A tryptophan on a strand of the target, a bacterial DUF6933 domain-containing protein, stood out in a site otherwise formed largely by helices and loops. The starting design was a 72-residue minibinder that met this site with two helices.

Target sequence: MILHCTQKLATRIPSTNDLSDPEPEREGQSGPLSSWHGHLLTLDRRQCVLFCHDATRYVLYLPGLRAPQLAELGHWHRDLFLAVLQAQGLPHHHIAQAGLRLGPLQMDRNTDRSVLASMNRVAGDLQFGLLRETANVMELDPIKTSLWLNDRPCTIHKKWIWPDKAMRETVEAL

Starting binder sequence: DEKRRFFEAFRKIFRKLFELVEDALDAADDDDDDDDDDDDNNNSSARRLRRLRSDMLSFWNFFQKFMNKAAQ

The predicted pose of the binder on its target:
């Protein structure tokens, strides 16, 4: 998989200064789960990573980042993704296939404005929706928060997308 | 039946209003793709539009729950 990192995120991960051209050496680097964006959010002076799948806008909310988590970002992304799919109720067979099709993490800085715009709107949902009801961003459960975000619509090229439904269709077609 | 037609009309209006907010955000967010300063957000109209969008989705979720209870 390729994680397209925003400038804020890239400066926190020492290995992101390597620009990887998309010459995938493995099948997982060109599949339907291969392209994601990563963005660093600052909410109430706390840093969180938001992942967004480019094709479906499926998001993963990862709060409370520290240096060990940043060094293992690929493992945290994979573990959270599979946990959110399980909480969404996907069958174990499909979740296992999704985990295999992610492949190894590669990073670059080649961001797409349309995906970044969607991620900024998701950050607004966190800030104005969930944090209005809770006093502390660190109290937000990463799995439940990701589920809640993915059950909210967005538009891609004037088409309404429900990220949880779009990702389920993508995974079930693997 | 009359409630169902009202709710369908409301859904259409809501979708159009939401699309207008999304379009306004596209216009307002054109300068934010490289923004990486300490202030988090320097464009107050984009911030207000993202708040409006979030409020609309919260209302929509409430309305859907109300619709489900009214249909039973």
């Amino acid at each position: 998989m390729i994680l397209h990192c925003t400038q804020k995120l890239a400066t926190r991960i020492p290995s992101t200064n390597d620009l990887s051209d998309p010459e995938p050496e493995r099948e997982g680097q060109s599949g339907p789960l291969s392209s994601w964006h990563g963005h660093l959010l600052t909410l109430d002076r706390r840093q969180c990573v938001l992942f967004c799948h480019d094709a479906t806008r499926y998001v993963l909310y990862l709060p409370g980042l520290r240096a060990p988590q940043l060094a293992e970002l690929g493992h945290w992304h994979r573990d959270l993704f599979l946990a959110v799919l399980q909480a969404q109720g996907l069958p174990h067979h499909h979740i296992a296939q999704a985990g295999l099709r992610l492949g190894p993490l590669q990073m670059d800085r080649n961001t797409d404005r349309s995906v970044l715009a969607s991620m900024n709107r998701v950050a607004g949902d966190l800030q104005f929706g969930l944090l209005r009801e809770t006093a502390n961003v660190m109290e937000l459960d990463p799995i439940k928060t990701s589920l809640w975000l993915n059950d909210r619509p967005c538009t891609i090229h004037k088409k309404w997308i429900w990220p949880d439904k779009a990702m389920r269709e993508t995974v079930e077609a693997l | 039946d009359e409630k169902r037609r009202f709710f369908e009309a409301f859904r259409k209006i809501f979708r159009k209003l939401f699309e207008l907010v999304e379009d306004a955000l596209d216009a307002a967010d054109d300068d934010d793709d490289d923004d990486d300063d300490d202030d988090d957000n320097n464009n107050s109209s984009a911030r207000r539009l993202r708040r409006l969008r979030s409020d609309m989705l919260s209302f929509w979720n409430f309305f859907q729950k109300f619709m489900n209870k009214a249909a039973q």

All structures and binding outcomes were predicted from models, and none was measured. Each variant was built on the best design so far and compared with it.

## Variant 1: N61K

N61K strengthened the predicted interaction and was kept. Asn61, in the binder's second helix, had made no steady contact. Lysine packed against the target's Trp148 and Asp151 and hydrogen-bonded to both backbones as the pose shifted. Its length and terminal amine probably let it reach groups that asparagine could not.

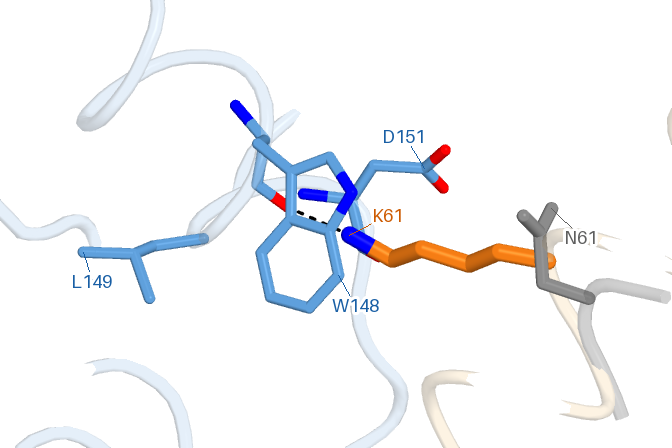
N61K is shown with target Trp148, Leu149 and Asp151, with the old side chain gray, the new one orange and target residues blue. In every panel, a dashed line is a polar contact in that particular model; the discussion ignores those that don't recur across predictions.

## Variant 2: E22G, R51H

With E22G and R51H, the binder was predicted to bind less readily, and both were dropped. First-helix Glu22 had formed a salt bridge with the target's Arg121 and hydrogen bonds with Thr155, while second-helix Arg51 had rested on target Phe128. Glycine removes the acid and tends to destabilize helices, but the variant could not be placed reliably, leaving the cause uncertain.

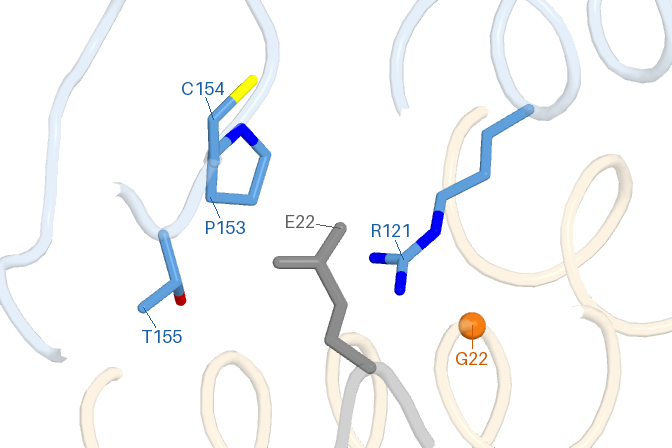
E22G is shown with target Arg121, Pro153, Cys154 and Thr155.

## Variant 3: E22K, R53W

Under E22K and R53W, predicted binding suffered badly, and neither was kept. The binder's Arg53, in the second helix, had packed on target Arg121 and paired with Asp125. Tryptophan cannot form that salt bridge, and Lys22 would bring positive charge toward Arg121. Either might have been costly, but no dependable pose emerged.

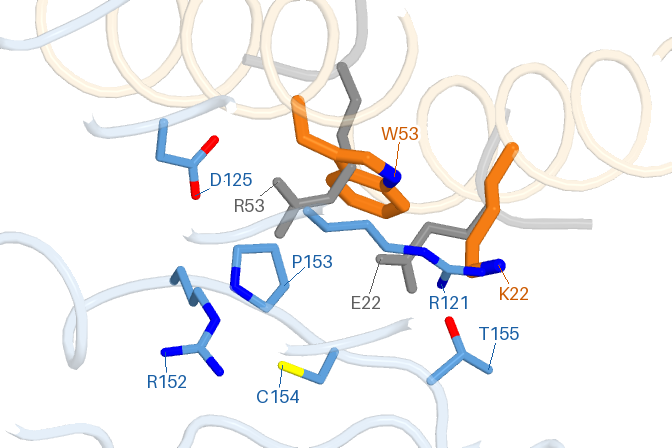
R53W and E22K are laid onto the earlier design's pose near target Arg121, Asp125, Arg152 and Thr155.

## Variant 4: R50K, S54Y

In silico, R50K with S54Y improved affinity, and both were carried forward. Second-helix Ser54 had hydrogen-bonded to the target's Gly124 and Asp125. Tyrosine lay across target Asp125, Gly129, Leu130 and Trp148 and hydrogen-bonded to Glu133, plausibly covering more nonpolar surface. Binder position 50 moved from target Asn120 and Arg121 to Phe128, and in the shifted pose Glu22 lost its hydrogen bonds to target Thr155.

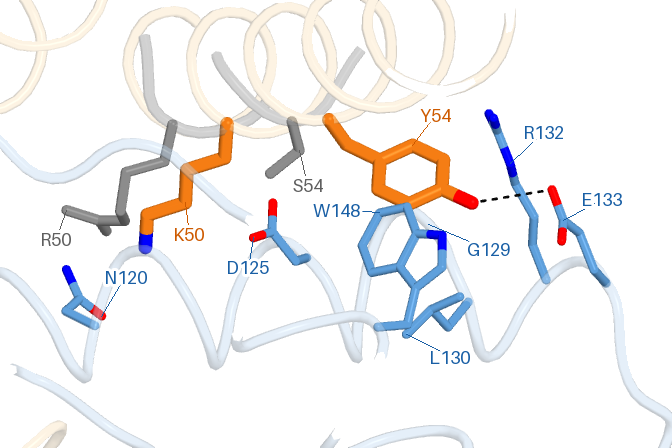
S54Y and R50K are shown with target residues including Asn120, Asp125, Leu130, Glu133 and Trp148.

## Variant 5: D37S, R53N

Once D37S and R53N were introduced, expected affinity was far lower, and both were discarded. The binder's loop residue Asp37 had no steady contact to lose. Suspicion therefore fell on the short, neutral Asn53, which could not replace the salt bridge to target Asp125, although the pose was too uncertain to confirm this.

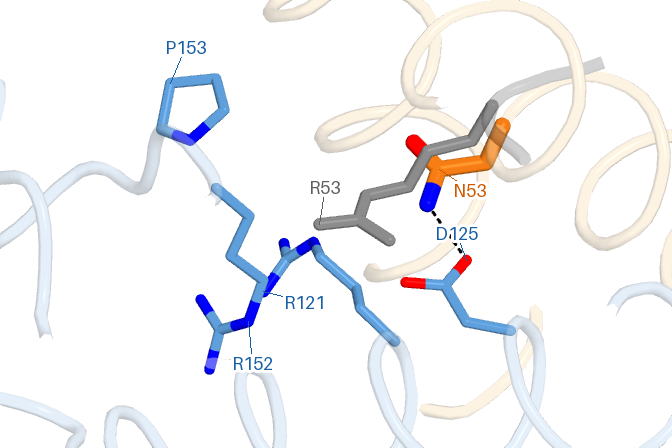
R53N is shown with target Arg121, Asp125, Arg152 and Pro153.

## Variant 6: D26Q, A28L

D26Q and A28L gave a better predicted binder and were retained. First-helix Asp26 had paired with the target's Arg121. Glutamine only grazed Arg121 and Ala117, but the binder's Asp29 took over the salt bridge. Position 28 made no steady contact before or after, and binder Glu19 lost hold of target Trp160. These contacts did not readily explain the gain.

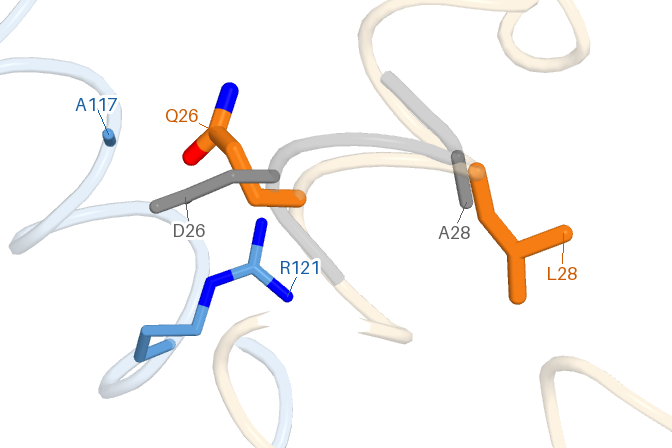
D26Q and A28L are shown with target Ala117 and Arg121.

## Variant 7: Q26S, L57A

Q26S and L57A greatly weakened the modelled interaction and were not kept. Binder position 26 remained marginal to the interface. Second-helix Leu57 had packed against the target's Trp148 and Arg152, whereas alanine made no steady contact. The pose shifted and Tyr54 lost target Leu130, suggesting that leucine had supported a shared nonpolar patch.

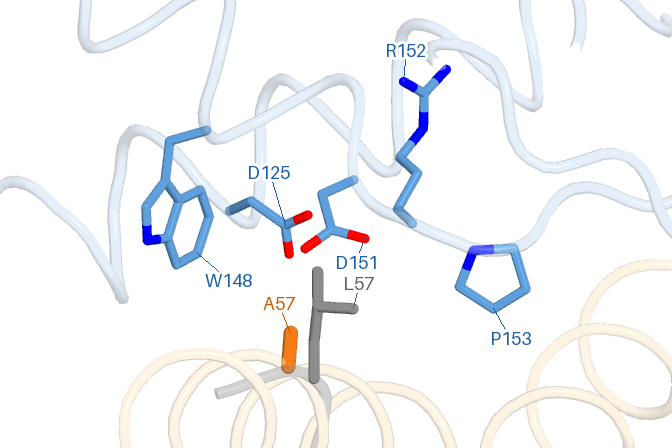
L57A is shown with target Asp125, Trp148, Asp151, Arg152 and Pro153.

## Variant 8: F7Y, R15A

Carrying F7Y and R15A, the binder was predicted to bind far less readily, so both were dropped. First-helix Arg15 had packed on the target's Trp160, which alanine only brushed, although binder Glu19 regained contact with that ring. Position 7 made no steady contact with either side chain. The contacts did not account for so large a loss.

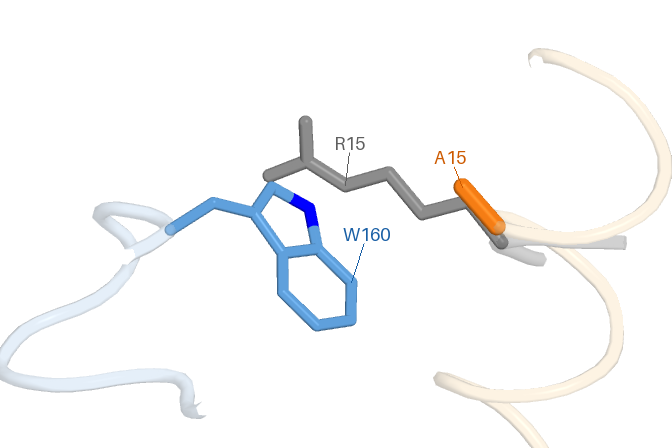
R15A is shown with target Trp160.

## Variant 9: D29E, R51K

With D29E and R51K, computed binding was essentially unaffected, and the best design so far stood. Glu29, in the binder's first helix, preserved the salt bridge to target Arg121. Lys51 gave up packing on the like-charged target Arg132 and only skimmed Phe128, so lost packing and relieved repulsion may have offset each other.

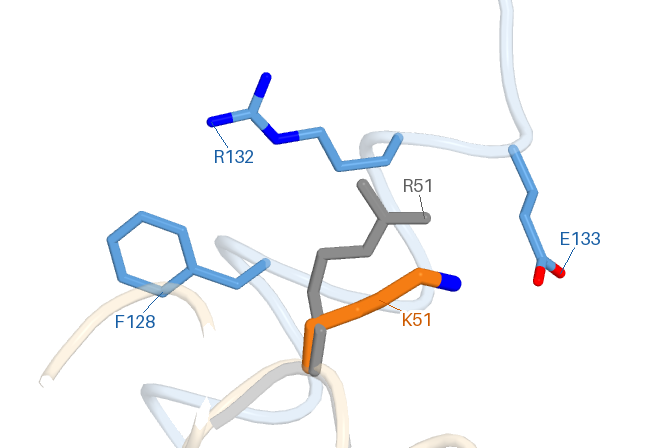
R51K is shown with target Phe128, Arg132 and Glu133.

## Variant 10: D29E, F66V

The modelled affinity of the D29E and F66V variant was on par with the best design so far, which was retained. Either acid at binder position 29 reached the target's Arg121, and second-helix position 66 made no steady contact as phenylalanine or valine.

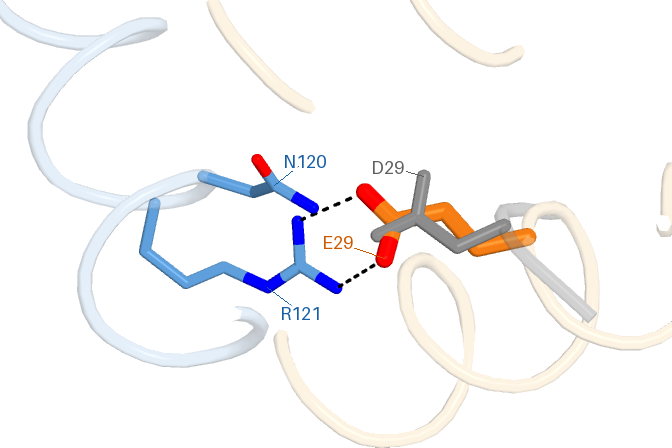
D29E is shown with target Asn120 and Arg121.

## Variant 11: R53A, L57Y

After R53A and L57Y, predicted affinity fell sharply, and both were set aside. Alanine removed the binder's charged partner for target Asp125, and tyrosine may have crowded the space leucine had filled against Trp148 and Arg152. Without a trustworthy pose, these effects could not be separated.

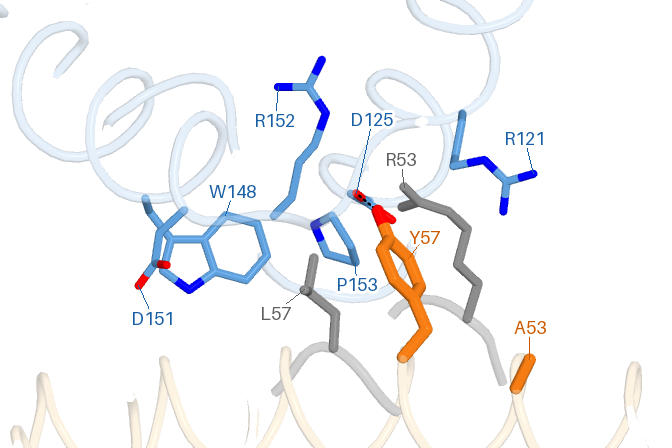
L57Y and R53A are shown with target residues including Arg121, Asp125, Trp148 and Arg152.

## Variant 12: D29E, Y54K

D29E and Y54K made a much worse predicted binder and were discarded. No pose could be assigned with confidence. Since D29E had been tolerated in other pairings, the likelier cause was a flexible, charged lysine replacing the ring that had covered the target's Gly129, Leu130 and Trp148.

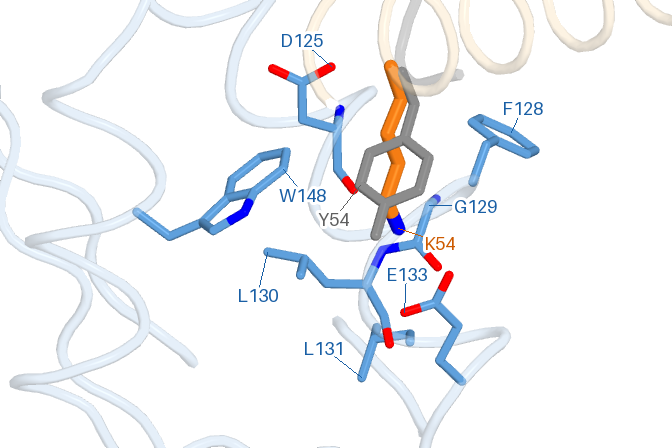
Y54K is laid onto the earlier design's pose near target Asp125, Gly129, Leu130, Glu133 and Trp148.

## Variant 13: L25I, Y54V

L25I and Y54V weakened the predicted interaction, and neither was kept. First-helix Ile25 packed on target Arg121 as leucine had. Val54 still touched the target's Asp125 and Gly129 but lost Leu130, Trp148 and the hydrogen bond to Glu133, suggesting that a small nonpolar side chain lacked the necessary reach.

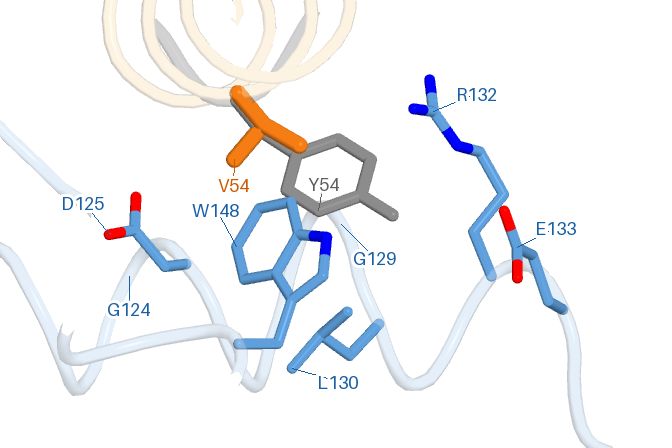
Y54V is shown with target residues including Asp125, Gly129, Leu130, Glu133 and Trp148.

## Variant 14: R15A, E22D

With R15A and E22D, the binder was expected to bind more readily, and both were adopted. Ala15 packed on the target's Pro153 as well as Trp160, and Asp22 packed on Arg121, which Glu22 had by then only grazed. The pose shifted, bringing binder Arg11 onto target Trp162 and Lys12 onto Trp160. Given variant 8, the effect of Ala15 seemed to depend on its accompanying mutation and the pose.

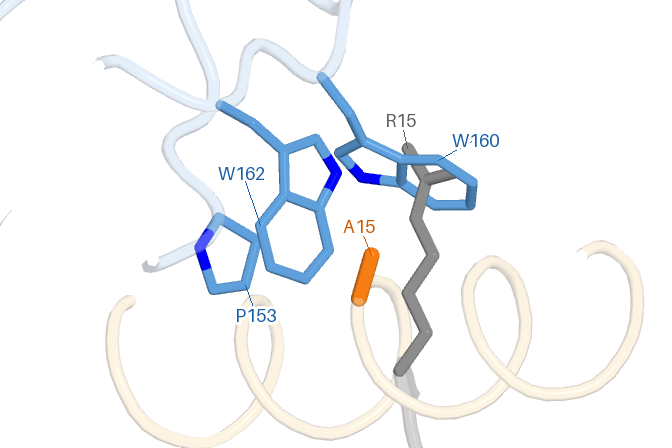
R15A is shown with target Pro153, Trp160 and Trp162.

## Variant 15: F59I, Q64K

F59I and Q64K left predicted binding about the same and were not carried forward. Second-helix position 59 made no steady contact in either form. Lys64 formed a salt bridge with the target's Asp151, which glutamine had scarcely reached. It may have added little because binder Lys61 already engaged that residue.

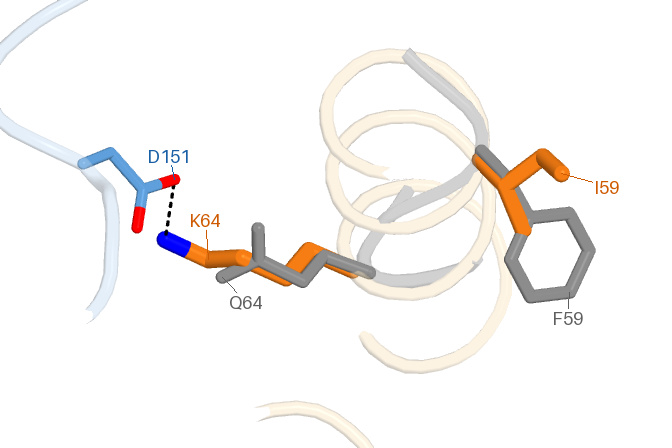
Q64K and F59I are shown with target Asp151.

## Variant 16: F18V, D29E

In silico, F18V with D29E improved affinity, and both were kept. First-helix Val18 packed on the target's Pro153 as phenylalanine had, Glu29 maintained the salt bridge to Arg121, and binder Arg51 gained packing on target Arg132. Valine may have fitted the proline more comfortably, but the contacts left the gain largely unexplained.

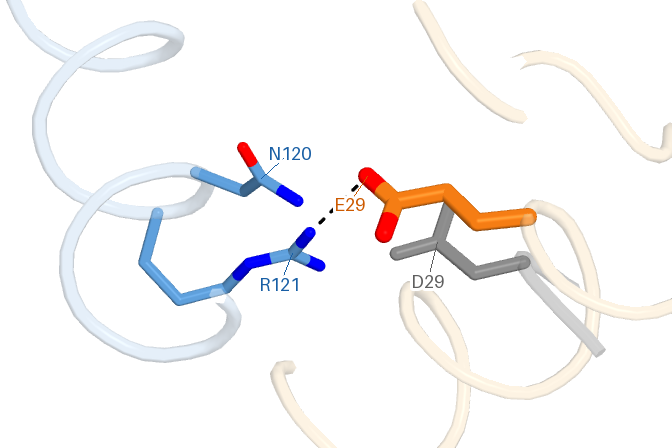
D29E is shown with target Asn120 and Arg121.

## The final design and the target's preferences

Variant 16 was the best design overall, combining R15A, F18V, E22D, D26Q, A28L, D29E, R50K, S54Y and N61K. Its predicted binding was far better than that of the start, and its interface was modelled with confidence.

Final binder sequence: DEKRRFFEAFRKIFAKLVELVDDALQALEDDDDDDDDDDDNNNSSARRLKRLRYDMLSFWKFFQKFMNKAAQ

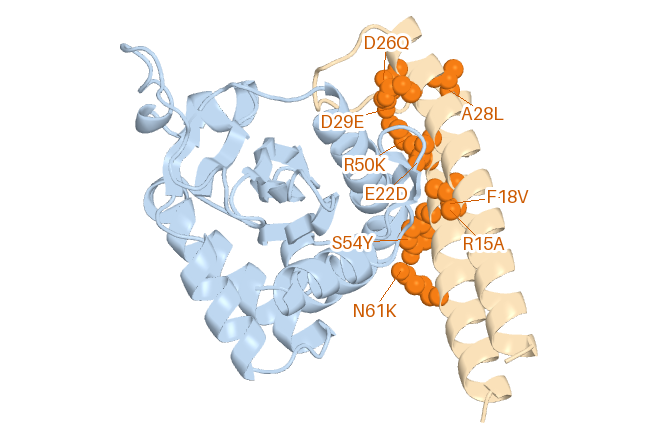
The final complex is shown with the target pale blue, the binder pale orange and side chains that differ from the start as orange spheres.

On the binder's second helix, the predictions favored arginine at 53 to pair with target Asp125, tyrosine at 54 to cover Gly129, Leu130 and Trp148, and leucine at 57 against Trp148 and Arg152. They also favored lysine at 61 to reach the target's Trp148 and Asp151, the clearest case because that mutation was tested alone.

On the first helix, they favored acids at 22 and 29 near target Arg121, with Leu25 packing against it. Small nonpolar side chains at 15 and 18 suited target Pro153 in the final pose, while neighboring binder residues covered Trp160 and Trp162.

The predictions argued against replacing the binder's Arg53, putting lysine or valine at 54, alanine or tyrosine at 57, or glycine or lysine at 22, although each of these was tested only alongside another mutation.